The binder covered a surface of a GNAT family N-acetyltransferase from a Paracoccaceae bacterium that combined acidic helices and loops with aromatic side chains and exposed strand backbone. All structures and binding effects described here were computed, and none was measured.

Target sequence: MTNPDSSLMLKQATLYDQDKIYRWLACSDATPEMLGPPTFPDAPVPTYEEFCDDYNDEAFLDHGDFRLFLIVVDQEEIGAVSYFIRDQVAELDLWIASKHNWNKGYGSSALITAIGKLKREEKVDILIIRPSARNKRAVASYQKAGFEHYNPDKHDIPQWCLTENLDYEDAVVLVQFVNDPIL

Starting minibinder, 63 residues: MKFSYEFLTDSSKLTSAERYELKKVQRELRKKYKAKGLSYYEVEDENGEMRRFPQQPSRFSFI

Predicted complex (target, then binder):
Amino acid sequence: MTNPDSSLMLKQATLYDQDKIYRWLACSDATPEMLGPPTFPDAPVPTYEEFCDDYNDEAFLDHGDFRLFLIVVDQEEIGAVSYFIRDQVAELDLWIASKHNWNKGYGSSALITAIGKLKREEKVDILIIRPSARNKRAVASYQKAGFEHYNPDKHDIPQWCLTENLDYEDAVVLVQFVNDPIL
Amino acid sequence: MKFSYEFLTDSSKLTSAERYELKKVQRELRKKYKAKGLSYYEVEDENGEMRRFPQQPSRFSFI
Repeated sequence: MTNPDSSLMLKQATLYDQDKIYRWLACSDATPEMLGPPTFPDAPVPTYEEFCDDYNDEAFLDHGDFRLFLIVVDQEEIGAVSYFIRDQVAELDLWIASKHNWNKGYGSSALITAIGKLKREEKVDILIIRPSARNKRAVASYQKAGFEHYNPDKHDIPQWCLTENLDYEDAVVLVQFVNDPIL
Repeated sequence: MKFSYEFLTDSSKLTSAERYELKKVQRELRKKYKAKGLSYYEVEDENGEMRRFPQQPSRFSFI
């Protein structure tokens, strides 16, 4: 396993993938380590109905402000990555479905690939991802993909990035700027 | 309602119980506006003005 970037690609998710993505979230060996007790009692596993209400037919469109992709490595679908665009900010989200695919750089590689796609296809200035600080593995993976903790002394970002729809009491805001300004 | 607007604009200070109630309110608002074919929902702020919020799917929350 030397360069997952060269074998990793993103495939547009379609509504036929809805059930599979739910099973990755709710029914994999990763599920108890990422959702629900003991580590995340405040982030319960969604019911199928809750998931499908959020990830309805509009979530699987190949255009618009929300995009969802399957992560494919050597023809195996290993997870999902998404982005949502608001105010020229893209908020990314990521799930690697099975623990045997962890610690191979696939999370960082999927984010780097999605960011490349964003830069080519979308008008965004700022990238964010907002995990729980409890999830050290995720934070480290995101930093490897070029995210850093938001520092208000260096840049401003829209207020909603800091305050709206935070999933966790200990959420952190990790940022990346698409075009670094000249100092 | 004004209570809901403040929680929608700043969820950083919510208790677990308030966060749960906010999610319930958001779900009902999203269902109502989606049934109308709208890509947003609206909530009245403390001044009586309607403010729009996008209909974003919930995050997976993790790797």

Mutations always refer to the binder. Each design was made from, and compared with, the working design, meaning the best one up to that point.

## Design 1

D10E with K31G was worth a look, because it left predicted binding about the same. Glu10 only grazed target Thr163, against which Asp10 had packed, and Gly31 gave up a helix 2 salt bridge to target Asp53. Both contacts seemed dispensable, although new ones from binder Leu8 and Arg19 may have compensated. The working design was unchanged.

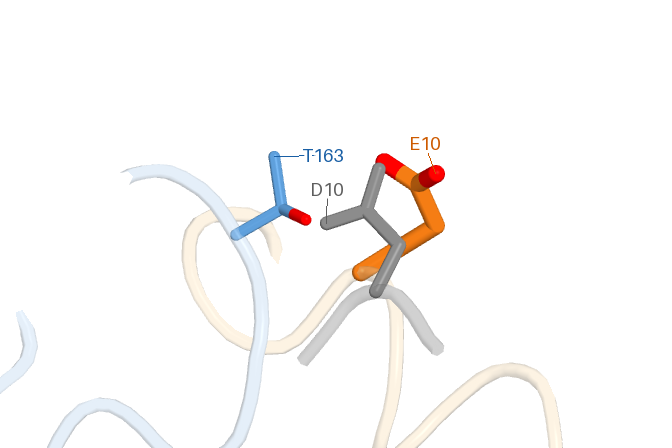
D10E beside target Thr163, with the old side chain gray, the new one orange and target residues blue. Each close-up shows one of several predicted models, with close polar atoms joined by dashes; only those that persist from model to model count as bonds in the text.

## Design 2

With R27M and P57E swapped in, predicted binding ended up far weaker. Arg27 had formed a salt bridge with target Glu50, and loop residue Pro57 had rested against target Tyr55 and Phe66. No reliable pose emerged, but a carboxylate would plausibly suit those rings poorly.

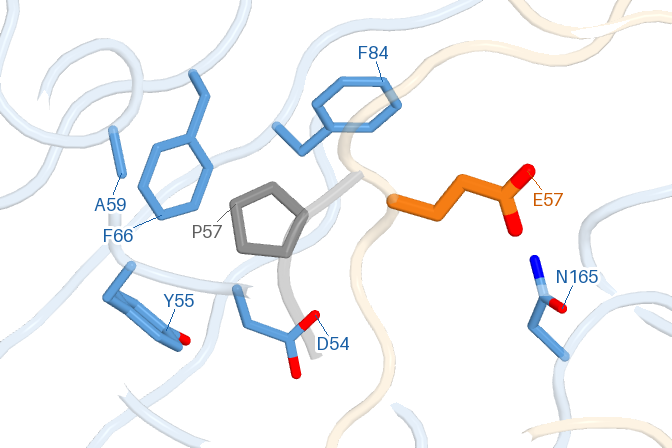
P57E laid onto the earlier pose, near target Tyr55 and Phe66.

## Design 3

When Q26N and R59K were introduced, the predicted verdict was little change. The shorter Asn26 in helix 2 lost the hydrogen bond to target Asn165. In the C-terminal loop, Lys59 kept the salt bridge to target Asp167 but not that to Glu91, perhaps retaining enough charge pairing. Neither mutation was carried forward.

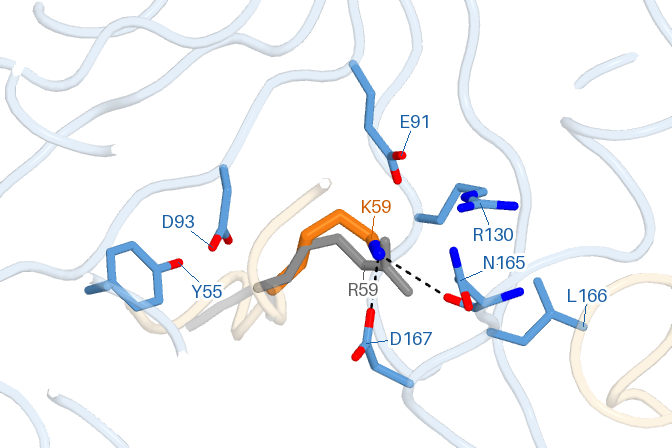
R59K among target Glu91, Asp93, Arg130 and Asp167.

## Design 4

F53I with F60D merited attention, because it greatly impaired modelled binding. Phe53, on strand 2, had only brushed target Glu164, whereas Phe60 had nestled among target Leu25, Phe51, Tyr55 and Trp95. The variant could not be placed confidently; putting a charge in that hydrophobic pocket, beside target Asp93, was a likely cost.

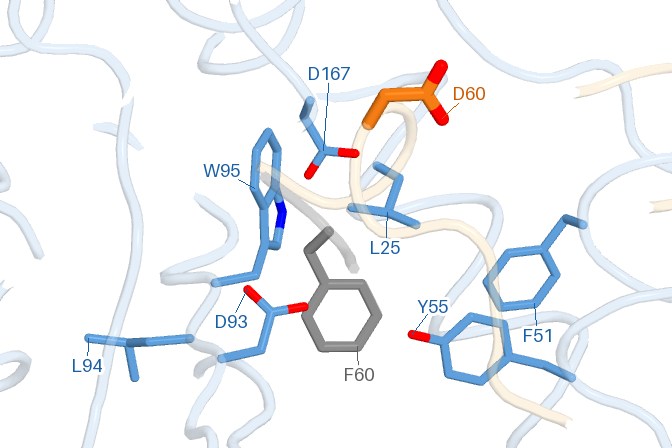
F60D laid onto the earlier pose, among target Leu25, Phe51, Tyr55 and Trp95.

## Design 5

Swapping in K31F and F53A gave a much weaker predicted binder, with no dependable pose. Losing the Lys31 salt bridge to target Asp53 had been tolerated in design 1, and Phe53 had hardly met the target, so contacts did not explain the result. Bulk at position 31 or a disturbed binder fold may have contributed.

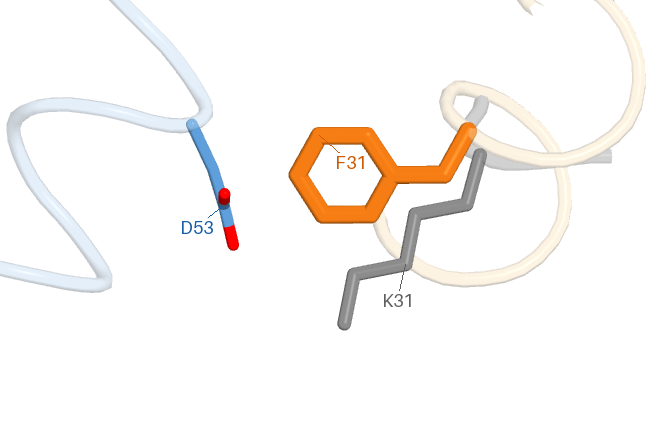
K31F laid onto the earlier pose, beside target Asp53.

## Design 6

For T9N and I63K, the computed verdict was impairment. Asn9 preserved the helix 1 backbone hydrogen bond to target Thr163. Terminal Ile63 had packed against target Leu94, Ala138 and Tyr142; Lys63 left the first two and paired with Asp93. The new salt bridge may not have repaid that displacement.

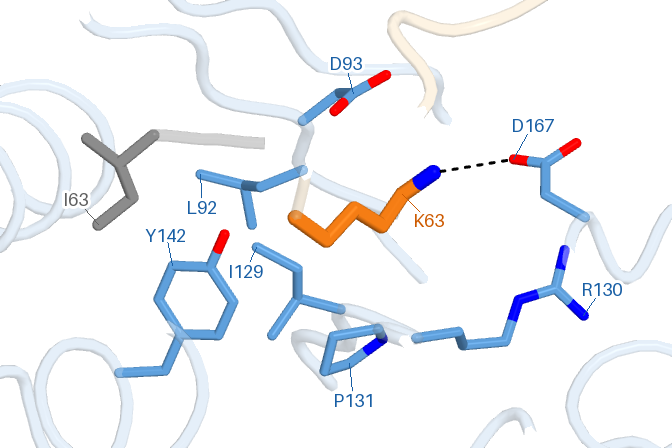
I63K near target Asp93, Ile129, Pro131 and Tyr142, with the old binder laid onto the new pose.

## Design 7

R59K with F62Y was of interest, because it scarcely moved predicted binding. Lys59 this time kept the salt bridges to target Glu91 and Asp167. Tyr62 traded packing on target Met34 and Trp95 for packing on Tyr142 and a backbone hydrogen bond to Asn135, apparently an even exchange. The working design stood.

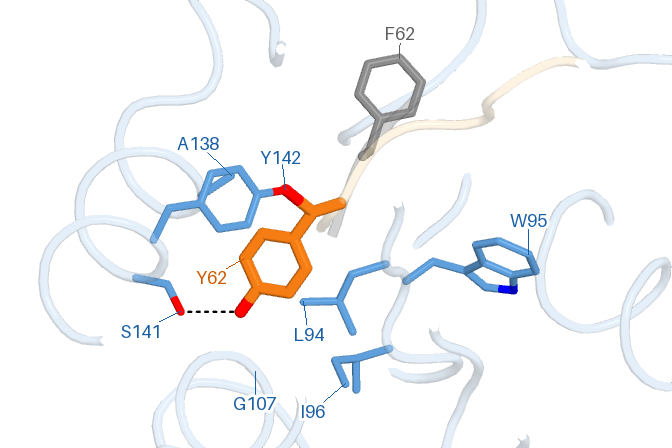
F62Y near target Trp95, Ala138 and Tyr142.

## Design 8

With R19K and Q56H in place, the binder ended up weaker in the model. Lys19, in helix 2, lost the hydrogen bond that arginine had made to the backbone of target Leu166. His56 still lay against target Phe84 but lacked glutamine's hydrogen bond to Glu91. Either loss could have mattered.

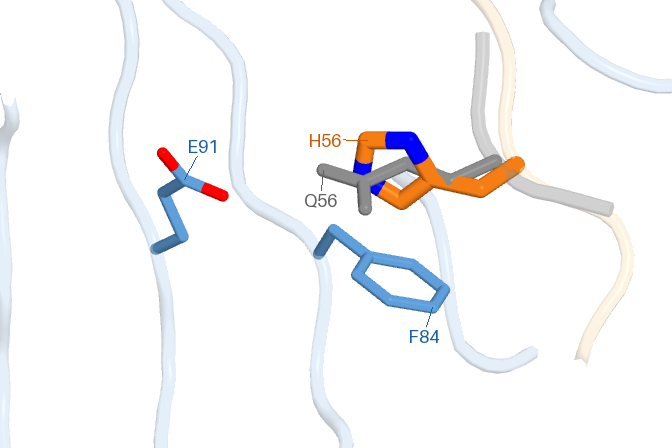
Q56H beside target Phe84 and Glu91.

## Design 9

Once R27K and K31E were introduced, the prediction was severe impairment, without a trustworthy pose. The original side chains had paired with target Glu50 and Asp53, respectively. Lys27 conserved its charge, but Glu31 would have faced an acidic helix with an acid, making repulsion a plausible cause.

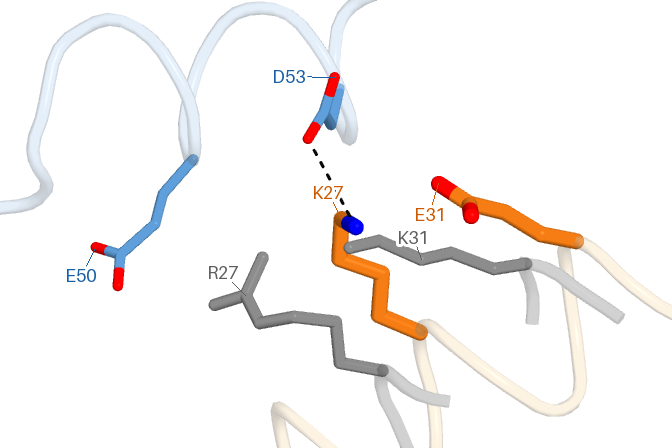
R27K and K31E opposite target Glu50 and Asp53.

## Design 10

P54K with Q56L deserved a look, because it reduced predicted binding. Pro54, on strand 2, had packed against target Phe84 and Arg86; lysine instead formed a salt bridge with Asp65. Leu56 retained contact with target Phe84, but its nonpolar side chain could not hydrogen-bond to Glu91. The added charge pair seemed insufficient compensation.

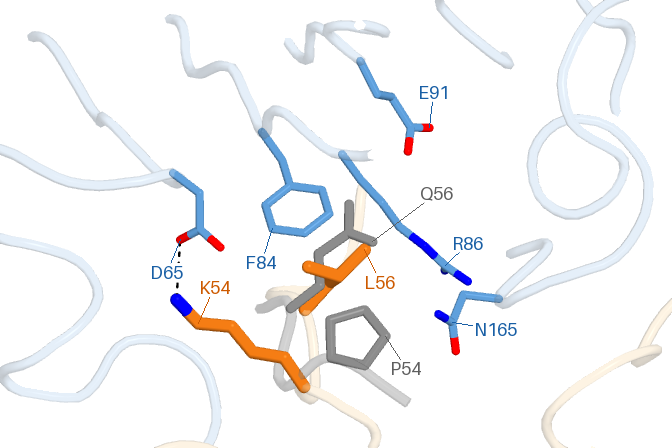
Q56L and P54K near target Asp65, Phe84, Arg86 and Glu91.

## Design 11

Exchanging residues through R19K and Q26F left a far weaker predicted binder. Arg19 and Gln26 had hydrogen-bonded to target Leu166 and Asn165, respectively, and no convincing pose remained. The drop exceeded that of design 8, which shared R19K, hinting that phenylalanine fitted this polar loop badly.

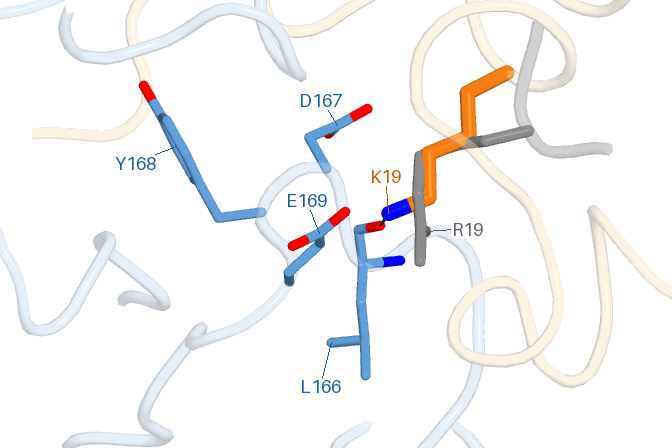
R19K near target Leu166, Asp167, Tyr168 and Glu169.

## Design 12

On introducing F53K and P54D, the modelled verdict was a large impairment, and the pose was uncertain. Charged side chains replaced the proline that had lain against target Phe84 and Arg86, and the phenylalanine near Glu164. Phe53 may have supported the binder's fold, although it was never mutated alone.

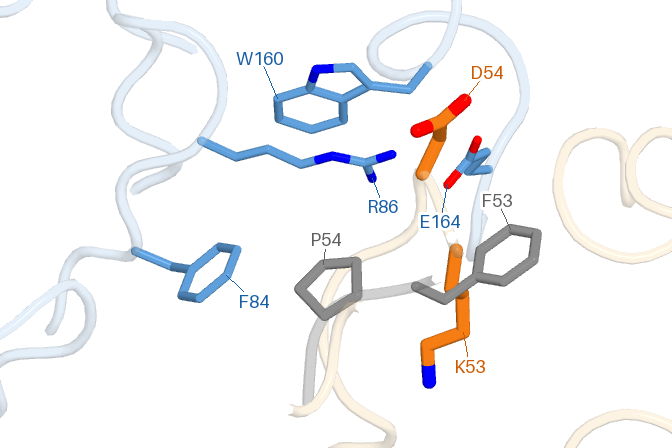
P54D and F53K laid onto the earlier pose, near target Phe84, Arg86, Trp160 and Glu164.

## Design 13

D10K with F60V was notable, because it weakened computed binding. Lys10 only skimmed target Thr163, as Glu10 had without evident penalty. Val60 reached target Leu25 but lost Phe51, Tyr55, Trp95 and the backbone hydrogen bond to Asp93, while binder Ser58 lost its hydrogen bonds. Valine was probably too small for the pocket.

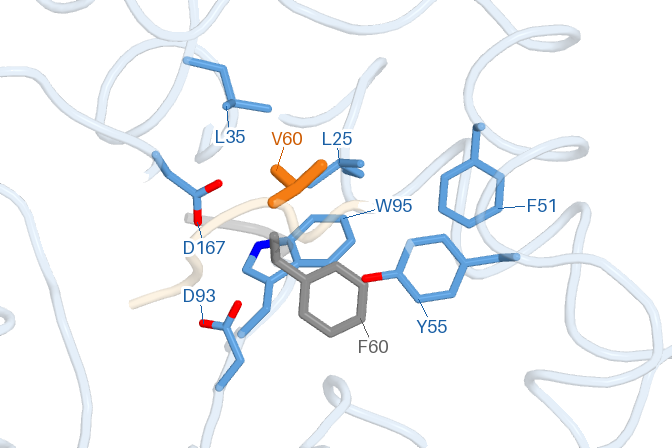
F60V among target Leu25, Phe51, Tyr55 and Trp95.

## Design 14

With F60Y and I63Q swapped in, the binder ended up stronger by prediction. Tyr60 kept a ring against target Leu25 and Trp95, exchanging Phe51 and Tyr55 for Leu35 and Pro46. Gln63 stayed against target Ala138, left Leu94 and Tyr142 for Ile96, and hydrogen-bonded to Ser141 and, through its backbone, Arg137. A neutral amide may have suited this partly polar site, though the individual contributions were unresolved. This became the working design.

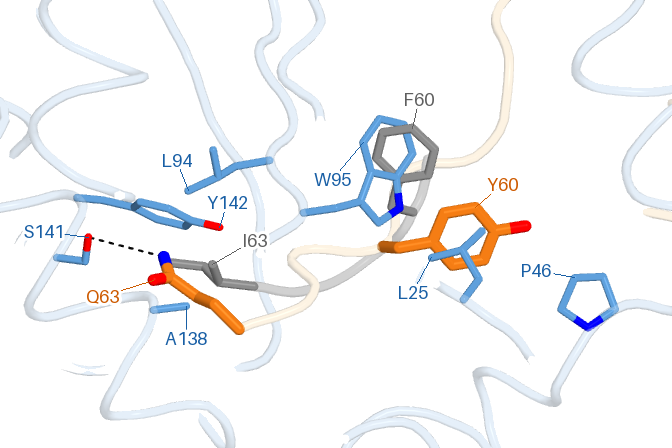
F60Y and I63Q near target Leu25, Pro46, Trp95, Ala138 and Ser141.

## Design 15

When L8H and R27H were added, the predicted verdict was a large improvement. His8, like the leucine before it in helix 1, made only glancing contact near target Glu164. His27 kept arginine's packing on target Glu50 and Asp53 and added a hydrogen bond to Asp53. Binder Ser16 and Lys23 also gained hydrogen bonds to target Asp42, and Lys23 to Asp167, suggesting a better-seated helix 2. Neither mutation could be credited alone, and both entered the working design.

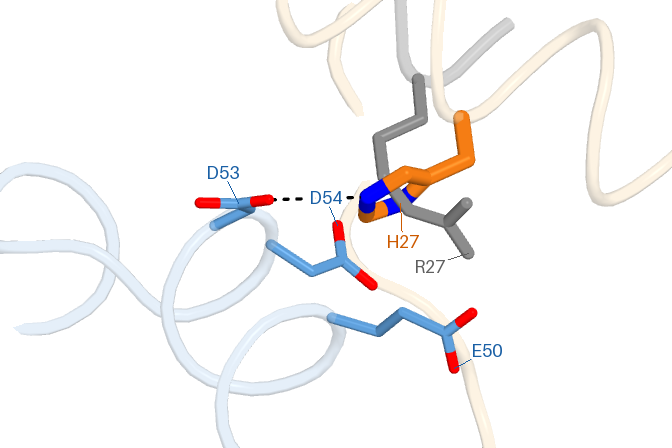
R27H beside target Glu50, Asp53 and Asp54.

## Design 16

K34R with F62L warranted a look, because it impaired predicted binding. Arg34, in helix 2, kept a hydrogen bond to the backbone of target Asp53 but lost lysine's links to Asp54. Phe62 had by then been enclosed by target Leu25, Ala30, Thr31, Met34, Leu35, Trp95 and Ala97. Leucine retained Met34, Leu35 and Trp95 but lost the backbone pairing with Ile96, probably underfilling the pocket.

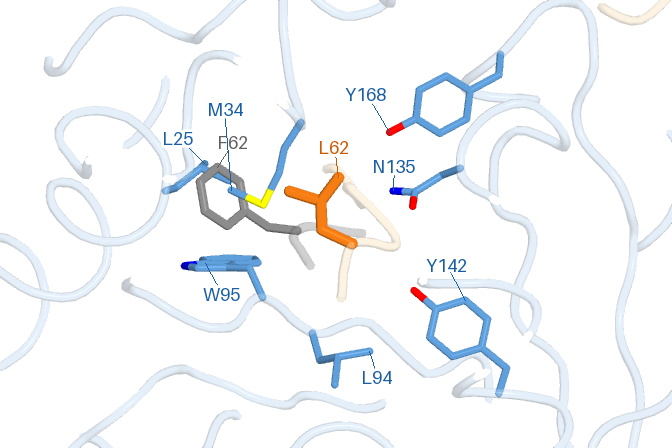
F62L near target Leu25, Met34, Leu94 and Trp95.

## Design 17

Swapping in S11Y and L14N produced a much weaker binder in the model. Loop residue Ser11 had hydrogen-bonded to the backbone of target Thr163, Asn165 and Leu166, whereas tyrosine merely leaned on Leu166. Asn14 lost leucine's faint contact with target Glu169, and binder Ser16 and Arg19 also lost hydrogen bonds. The bulky ring probably could not occupy serine's niche.

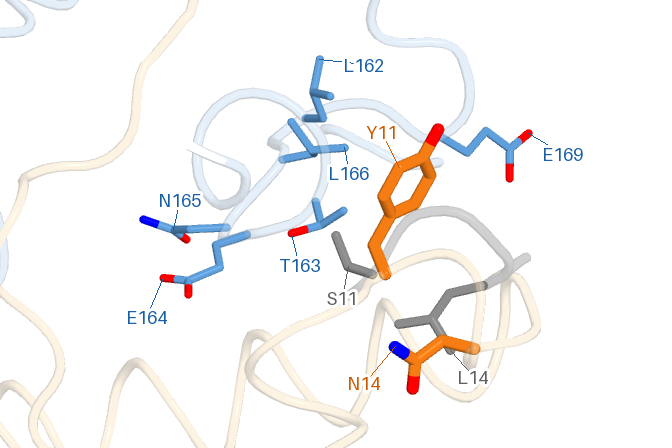
S11Y and L14N near target Thr163, Asn165, Leu166 and Glu169.

## What the predictions favored

Design 15, carrying L8H, R27H, F60Y and I63Q, was the best overall. Its predicted binding far exceeded that of the starting binder, and its interface was modelled with confidence.

Final sequence: MKFSYEFHTDSSKLTSAERYELKKVQHELRKKYKAKGLSYYEVEDENGEMRRFPQQPSRYSFQ

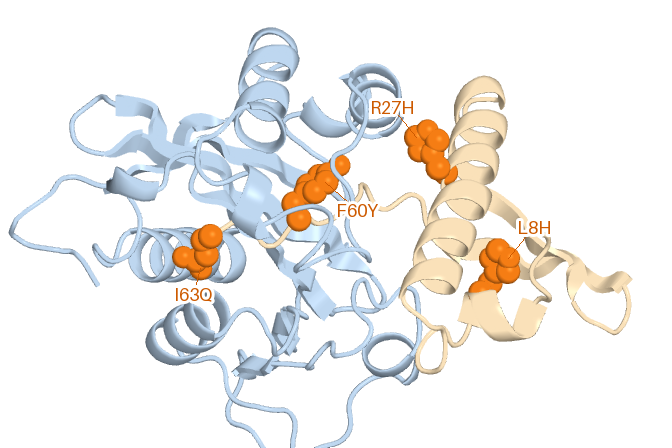
The final complex, with the target pale blue, the binder pale orange and side chains that differ from the start as orange spheres.

The predictions favored aromatic side chains at binder positions 60 and 62, filling the hydrophobic region around target Leu25 and Trp95, with backbone hydrogen bonds to target Asp93, Leu94 and Ile96. Glutamine fitted position 63, near target Ser141, and either arginine or lysine served at 59, near Glu91 and Asp167. Binder Pro54 and Pro57 covered target aromatic rings, and Gln56 supplied a hydrogen bond to target Glu91.

On helix 2, the favored residues were hydrogen-bond donors and cations: His27, Arg30 and Lys34 facing the target's acidic helix, and Ser16, Arg19 and Lys23 facing its loops. A small, polar Ser11 suited the backbone around target Asn165.

Because mutations came in pairs, the cautions remained inferences. The predictions argued against smaller aliphatic residues at 60 or 62, acids at 31, 57 or 60, lysine at 19 or 63, bulky rings at 11 or 26, and replacing binder Phe53 or Pro54.